# Remodelling a nanobody interface on Pal

The nanobody in this example covers a largely helical surface of the peptidoglycan-associated lipoprotein Pal, from the FCB group of bacteria. Leucines and alanines form a nonpolar patch there, bordered by glutamates and a tyrosine-bearing loop.

Target sequence: MAEEEARLAAEAEALHQEMMSLTTIYFDYDRSDVREDQHSVMDENARKLREYQPEDRVVVEGHTDERGTIEYNLALGERRAEAVKAYLVDAGVAEDRIDTVSYGEERQSVTGSDESALAQNRRVELKRQ

Starting nanobody: QVQLQESGGGLVQPGGSLRLSCAASGTIYGLYFMGWYRQAPGKERELVASITPAGTINYAESVEGRFTISRDNVKNTLYLQMNSLKPEDTAMYYCRDFMTNSWGQGTQVTVSS

Co-folded model of the target and the binder:
């Protein structure tokens, strides 16, 4: 039983970490709509939020690449975060669980000015609290 | 946050039966990956039954054939049906949620001749 208990605990920990993990969403330049190719990721995020720890809160963080002014990008990040929140609410996640915040261009994930780097920074991150 | 509350313990004669319940507040994953433990005085706590999300059930050799673990996902409740009870089954019984490593406060089972 000691080996079985250790295996069960390890399997449970791995599943716990998977269900706590939420996947980042990416956006087109200067857009705040959730792209169709992101819908399957968003549906899985919503499923995890509905099915595991359903009373815990989540922060939806909006981010942009570096192009544009700081003030413009704060607003764009907020629109992206709100679009993701709206998607989650439509998918059955309680609205009062969801907080939005925008960091605009001030929290870049990847440094660089090529399209690959810029695209990785046009994002919304979801963080369980 | 998952909270677990055991009930159904008590005093029973050898050969008798009890059904323990573990009520959970929280998610269905809190009930999917669950176990029943027991701790007799002066002994270490031991796993007696477990159930996984896939429905795989395991029993300690000392209780196999006598104890049955089951769950009711509508009521968010885990059960331990205990038949053919013996004095050595006397212990405090706990349920555990492996996903969050949460424990109940326990329910006493006493098998006395």
């Amino acid at each position: 039983m000691a080996e079985e208990e250790a295996r069960l605990a390890a399997e449970a920990e791995a599943l716990h970490q998977e269900m706590m993990s939420l996947t980042t969403i990416y956006f087109d330049y200067d857009r705040s709509d959730v792209r169709e190719d992101q819908h399957s990721v968003m549906d899985e995020n919503a499923r995890k939020l509905r099915e595991y720890q359903p009373e815990d809160r989540v922060v939806v963080e909006g981010h942009t690449d570096e192009r544009g002014t700081i003030e413009y990008n704060l607003a764009l990040g907020e629109r992206r975060a709100e679009a993701v929140k709206a998607y989650l609410v439509d998918a059955g996640v309680a609205e009062d669980r969801i907080d939005t915040v925008s960091y605009g261009e001030e929290r870049q994930s990847v440094t660089g000015s090529d399209e690959s780097a810029l695209a990785q920074n046009r994002r919304v991150e979801l963080k369980r609290q | 946050q998952v909270q677990l509350q055991e009930s159904g313990g008590g005093l029973v004669q050898p050969g008798g039966s009890l059904r323990l319940s573990c009520a959970a507040s929280g998610t269905i994953y809190g009930l999917y990956f669950m176990g029943w433990y027991r701790q007799a005085p002066g002994k270490e706590r031991e796993l007696v039954a477990s159930i996984t999300p896939a429905g795989t059930i395991n029993y300690a050799e000392s209780v196999e054939g006598r104890f049955t673990i089951s769950r009711d996902n509508v009521k968010n409740t885990l059960y331990l049906q205990m038949n053919s009870l013996k004095p050595e089954d006397t212990a405090m019984y706990y349920c555990r949620d492996f996903m969050t490593n949460s424990w109940g406060q326990g329910t006493q089972v006493t098998v006395s001749s």

Both chains are numbered sequentially, without an antibody numbering scheme. Each round is compared with the working design, the best so far. Every structure, and every gain, loss or lack of effect, is computed rather than measured.

## Round 1: M99G

Met99, in the binder's CDR3, nestles against Pal's Ala12, Leu15, His16 and Tyr52. Replacing it with glycine is predicted to be strongly deleterious. No reliable binding pose emerges, probably because glycine leaves this largely nonpolar site unfilled.

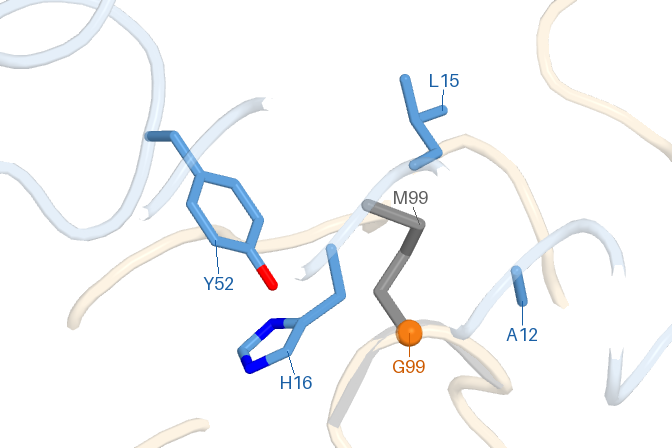
M99G is laid onto the earlier pose, with the old residue gray, the new orange, and Pal's Ala12, Leu15, His16 and Tyr52 blue. Each close-up shows one of several predicted models, with close polar atoms joined by dashes; some don't hold up in repeat predictions, and the text doesn't count them.

## Round 2: N58S

Asn58 in CDR2 hydrogen-bonds to Pal's Glu4. Serine is predicted to be neutral and is not kept. The shorter side chain only grazes Glu4, suggesting that the bond contributes little.

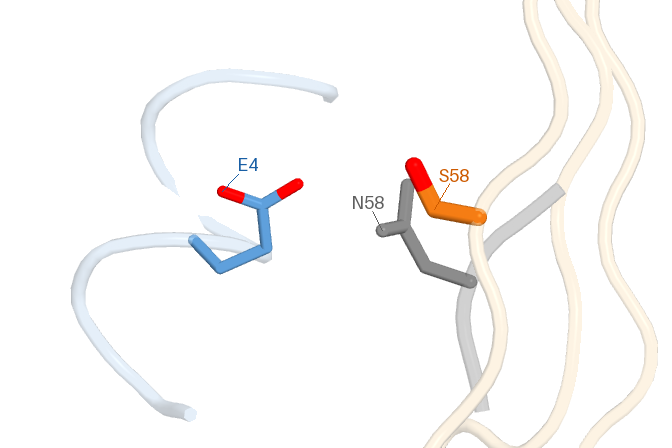
N58S is shown beside Pal's Glu4.

## Round 3: T52N

The binder's Thr52, also in CDR2, scarcely reaches Pal's Leu8. The substitution is predicted to be neutral, so threonine stays. Asparagine gains a hydrogen bond to Pal's Glu11, which may only repay the cost of displacing water.

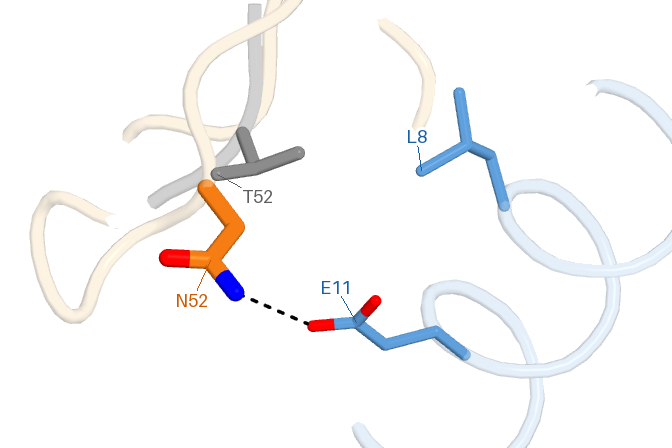
T52N appears with Pal's Leu8 and Glu11.

## Round 4: F98K

Phe98 in CDR3 rests on Pal's Leu8 and Ala9. Lysine here is predicted to be strongly deleterious. The nanobody can no longer be placed with confidence, plausibly because a charged group is costly to bury against nonpolar residues.

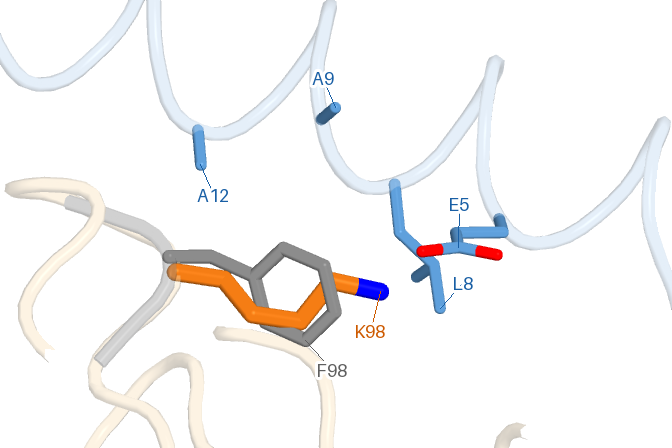
F98K is overlaid on the earlier pose near Pal's Glu5, Leu8, Ala9 and Ala12.

## Round 5: F33S

In CDR1, Phe33 covers Pal's Leu8, Glu11 and Ala12. The change to serine is predicted to be deleterious and leaves the pose uncertain. A small polar side chain presumably cannot replace the ring's packing.

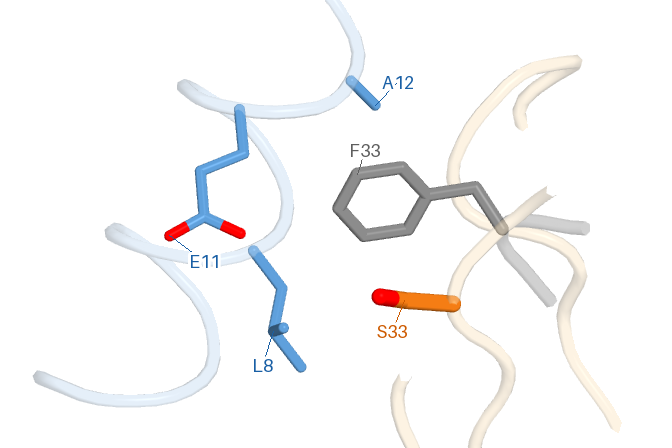
F33S is shown against Pal's Leu8, Glu11 and Ala12.

## Round 6: Y29R and F98V

The binder's Tyr29, in CDR1, leans on Pal's Tyr52, while Phe98 meets Pal's Leu8 and Ala9. Together, the substitutions are predicted to be deleterious. No dependable pose results, and this round cannot separate the effects of removing the two rings.

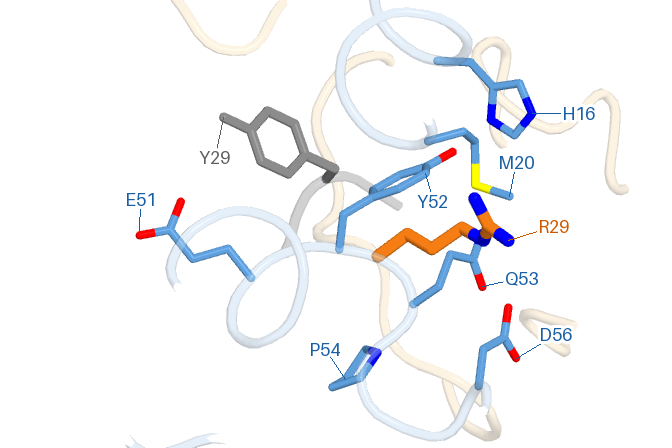
Y29R is laid onto the earlier pose among target residues including Glu51, Tyr52, Gln53 and Pro54.

## Round 7: F98V

Now only the binder's Phe98, over Pal's Leu8 and Ala9, is replaced. Valine alone is predicted to be deleterious, again with an uncertain pose. It may be too short to pack well, and the previous loss can be explained without Y29R.

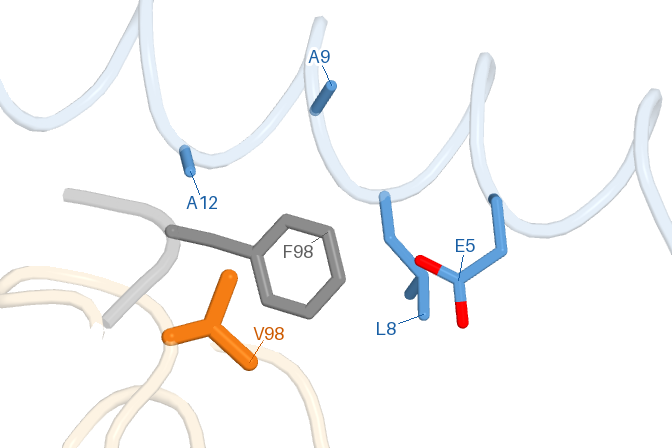
F98V appears beside Pal's Glu5, Leu8, Ala9 and Ala12.

## Round 8: F98L

The same binder ring on Pal's Leu8 and Ala9 gives way to leucine, a substitution predicted to be neutral. Leucine still contacts Leu8, so nonpolar reach seems to matter more than aromaticity. The starting sequence remains the working design.

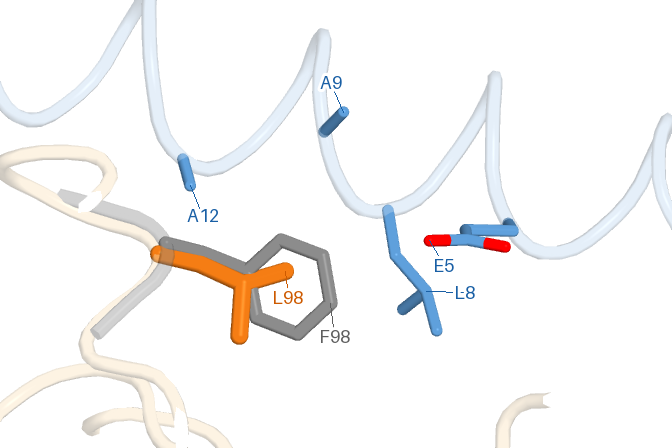
F98L is drawn with Pal's Glu5, Leu8, Ala9 and Ala12.

## Round 9: Y32L and P53R

Tyr32 in CDR1 has no consistent partner on the target, and Pro53 in CDR2 only brushes Pal's Leu15. The pair is predicted to be beneficial, and both substitutions enter the working design.

The nanobody shifts. Its Leu32 packs against Pal's Met19 and Tyr52, and its framework Leu47 reaches Pal's Glu4 and Leu8. The new Arg53 forms a salt bridge with Pal's Glu51, although it also lies against the target's like-charged Arg47. Added packing, charge pairing or both could account for the gain.

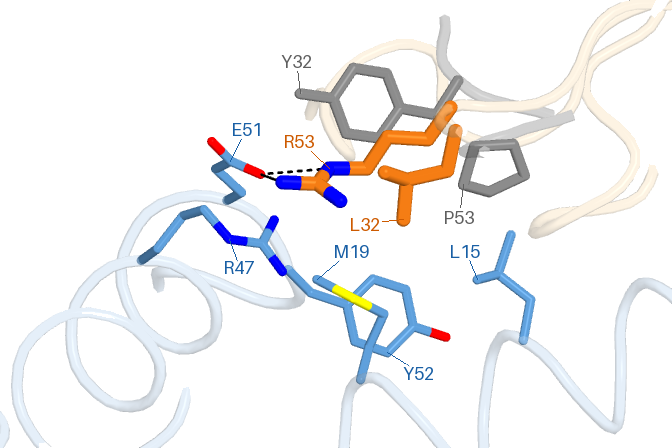
Y32L and P53R are shown near Pal's Leu15, Met19, Arg47, Glu51 and Tyr52, with the old binder laid onto the new pose.

## Round 10: L32W and F33L

The binder's Leu32 contacts Pal's Met19 and Tyr52, and its neighbour Phe33 covers Pal's Leu8, Glu11 and Ala12. This combination is predicted to be neutral and is set aside. Tryptophan retains both partners and leucine retains Glu11 and Ala12, which probably preserves enough packing.

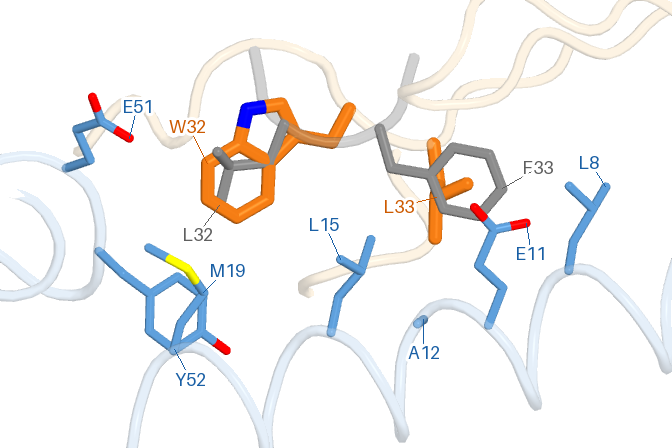
L32W and F33L appear with target residues including Leu8, Glu11, Ala12, Met19 and Tyr52.

## Round 11: R53N

The binder's Arg53 pairs with Pal's Glu51 while lying against Pal's Arg47. Asparagine is predicted to be neutral, and arginine stays. The new residue merely skims Pal's Leu15, so lost attraction and relieved repulsion may cancel.

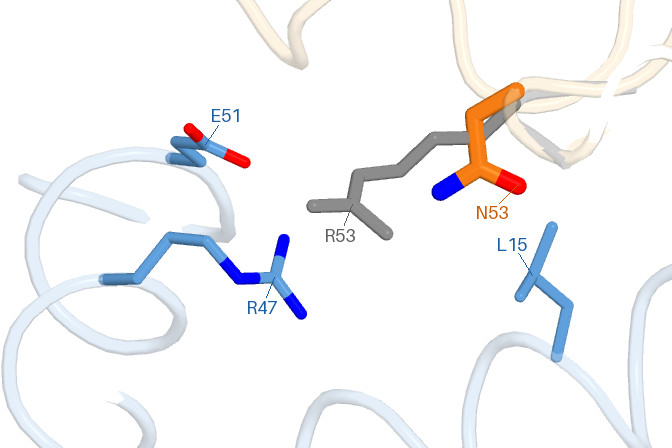
R53N is shown with Pal's Leu15, Arg47 and Glu51.

## Round 12: F33Q

Glutamine replaces the binder's Phe33 over Pal's Leu8, Glu11 and Ala12. The effect is predicted to be strongly deleterious. Glutamine hydrogen-bonds to Glu11 and the Leu8 backbone, but the pose shifts and the binder's Leu32 loses Pal's Met19 and Tyr52. The new polar bonds apparently cannot make up for lost hydrophobic packing.

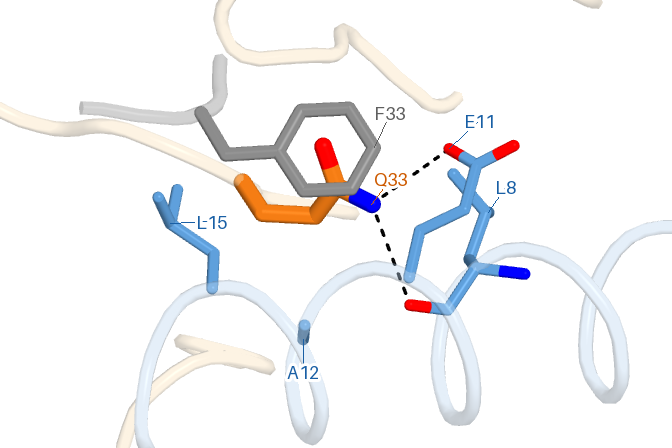
F33Q is drawn against Pal's Leu8, Glu11, Ala12 and Leu15.

## Round 13: G30R and F33K

In CDR1, Gly30 lightly touches Pal's Glu51, and Phe33 sits on Pal's Leu8, Glu11 and Ala12. Introducing both positive charges is predicted to be strongly deleterious, and no convincing pose is found. The result fits the other polar replacements of Phe33, although G30R may contribute.

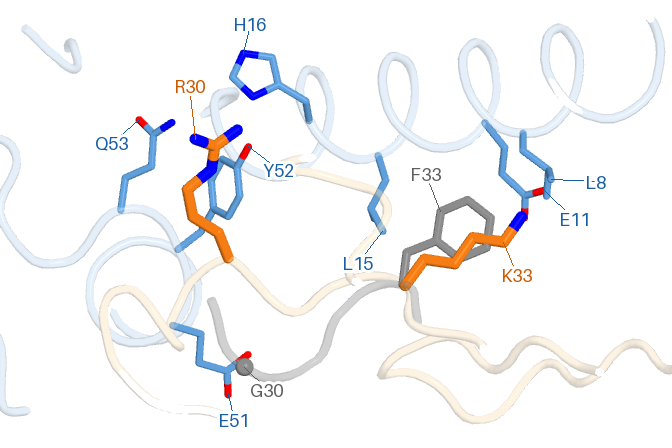
G30R and F33K are overlaid on the earlier pose near target residues including Leu8, Glu11, Glu51 and Tyr52.

## Round 14: R96H and F98L

Arg96 in CDR3 forms a salt bridge with Pal's Glu5, while Phe98 now rests on Pal's Leu8. The double substitution is predicted to be deleterious. Leucine keeps the Leu8 contact, but histidine finds no steady partner, and framework Tyr37 loses its hydrogen bond to Glu5. Disruption around Glu5 is the likelier cause, though F98L was tested alone only in the starting design.

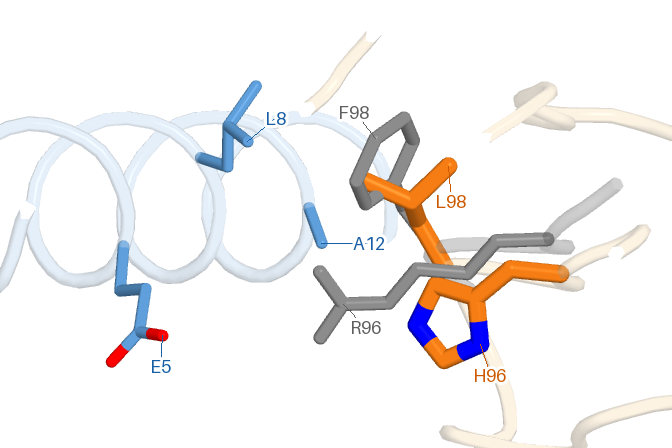
R96H and F98L appear beside Pal's Glu5, Leu8 and Ala12.

## Round 15: L32I

The binder's Leu32 lies against Pal's Met19 and Tyr52. Its isomer isoleucine is predicted to be neutral and is not adopted. It contacts Pal's Leu15 and Met19, apparently trading one nonpolar contact for a comparable one.

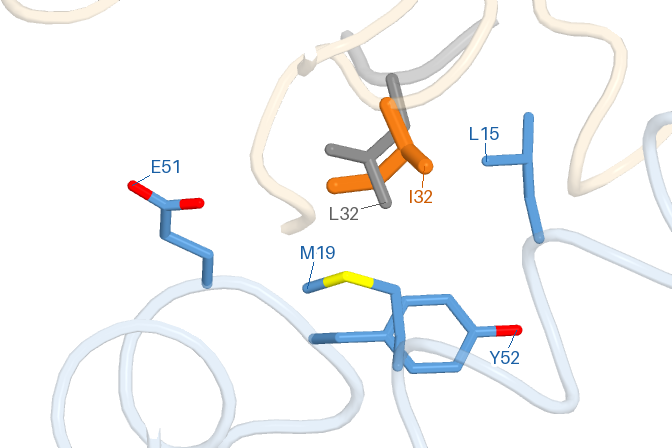
L32I is shown among Pal's Leu15, Met19, Glu51 and Tyr52.

## Round 16: R96N and F98V

These substitutions replace the binder's Arg96, paired with Pal's Glu5, and Phe98, seated on Pal's Leu8. They are predicted to be deleterious. Asparagine makes no lasting contact, valine only grazes Pal's Leu8 and Ala12, and the binder's Tyr37 again loses its bond to Glu5. Either substitution, or both, could be responsible.

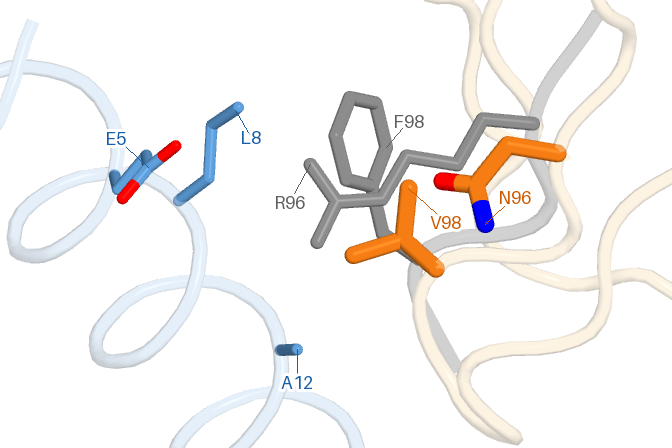
R96N and F98V are drawn with Pal's Glu5, Leu8 and Ala12.

## Round 17: T52N

In the current pose, the binder's Thr52 just reaches Pal's Glu11. Asparagine is predicted to be beneficial and joins the working design. It hydrogen-bonds to Glu11, while neighbouring Arg53 gains packing against Pal's Leu15 and Met19 and a salt bridge to Pal's Glu44. The same hydrogen bond brought no advantage in round 3, so the benefit may depend on Arg53 or the shifted pose.

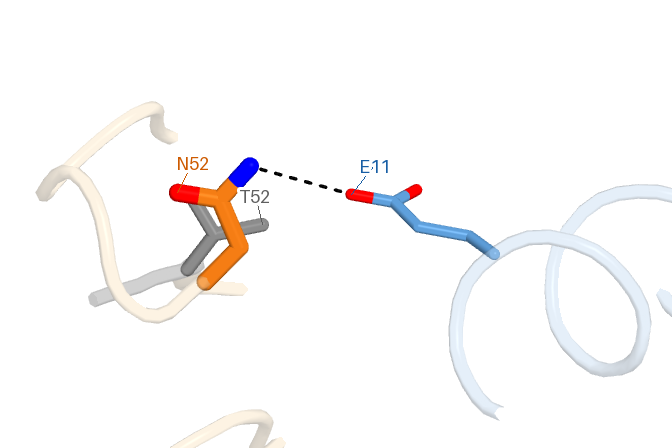
T52N is shown beside Pal's Glu11.

## Round 18: Y29G

The binder's Tyr29 lies along Pal's Tyr52, Gln53 and Pro54. Removing its side chain is predicted to be beneficial, and the substitution is kept. Glycine makes only glancing contact with Pal's Arg50, Glu51 and Pro54, which does not explain the gain. Its flexibility may let CDR1 settle more comfortably.

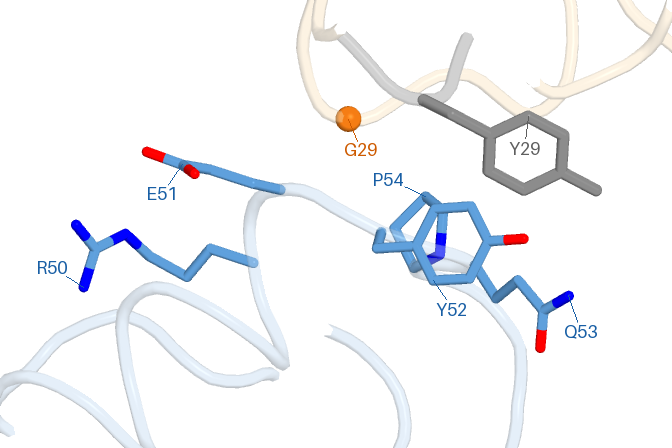
Y29G appears with Pal's Arg50, Glu51, Tyr52, Gln53 and Pro54.

## The final design and what Pal asks of a binder

The best design carries Y29G, Y32L, T52N and P53R, which together are predicted to be strongly beneficial relative to the start.

Final nanobody: QVQLQESGGGLVQPGGSLRLSCAASGTIGGLLFMGWYRQAPGKERELVASINRAGTINYAESVEGRFTISRDNVKNTLYLQMNSLKPEDTAMYYCRDFMTNSWGQGTQVTVSS

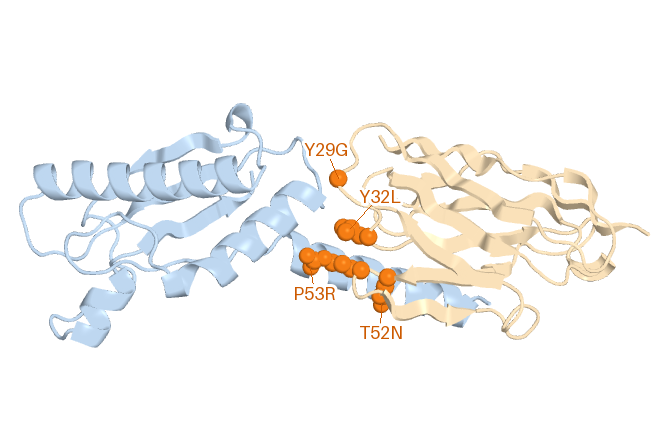
The final complex shows Pal in pale blue and the nanobody in pale orange, with substituted side chains as orange spheres.

The predictions favor a nonpolar core of binder residues: Met99 against Pal's Ala12, Leu15, His16 and Tyr52, Phe33 over Pal's Leu8 and Ala12, and phenylalanine or leucine at position 98. Binder position 32 accepts leucine or isoleucine against Pal's Met19.

Around this core, they favor polar partners for Pal's glutamates. The binder's Arg96 and Tyr37 engage Glu5, and its Asn52 engages Glu11. Its Arg53 pairs with Glu18, Glu44 and Glu51 in the final model, although asparagine served equally well at an earlier stage. Glycine is preferred to tyrosine at binder position 29, beside a backbone hydrogen bond from Gly30 to Pal's Glu51.

The predictions disfavor changes that break the contacts with Pal's Glu5 and, above all, small, polar or charged replacements at binder positions 33, 98 and 99, even where these add hydrogen bonds.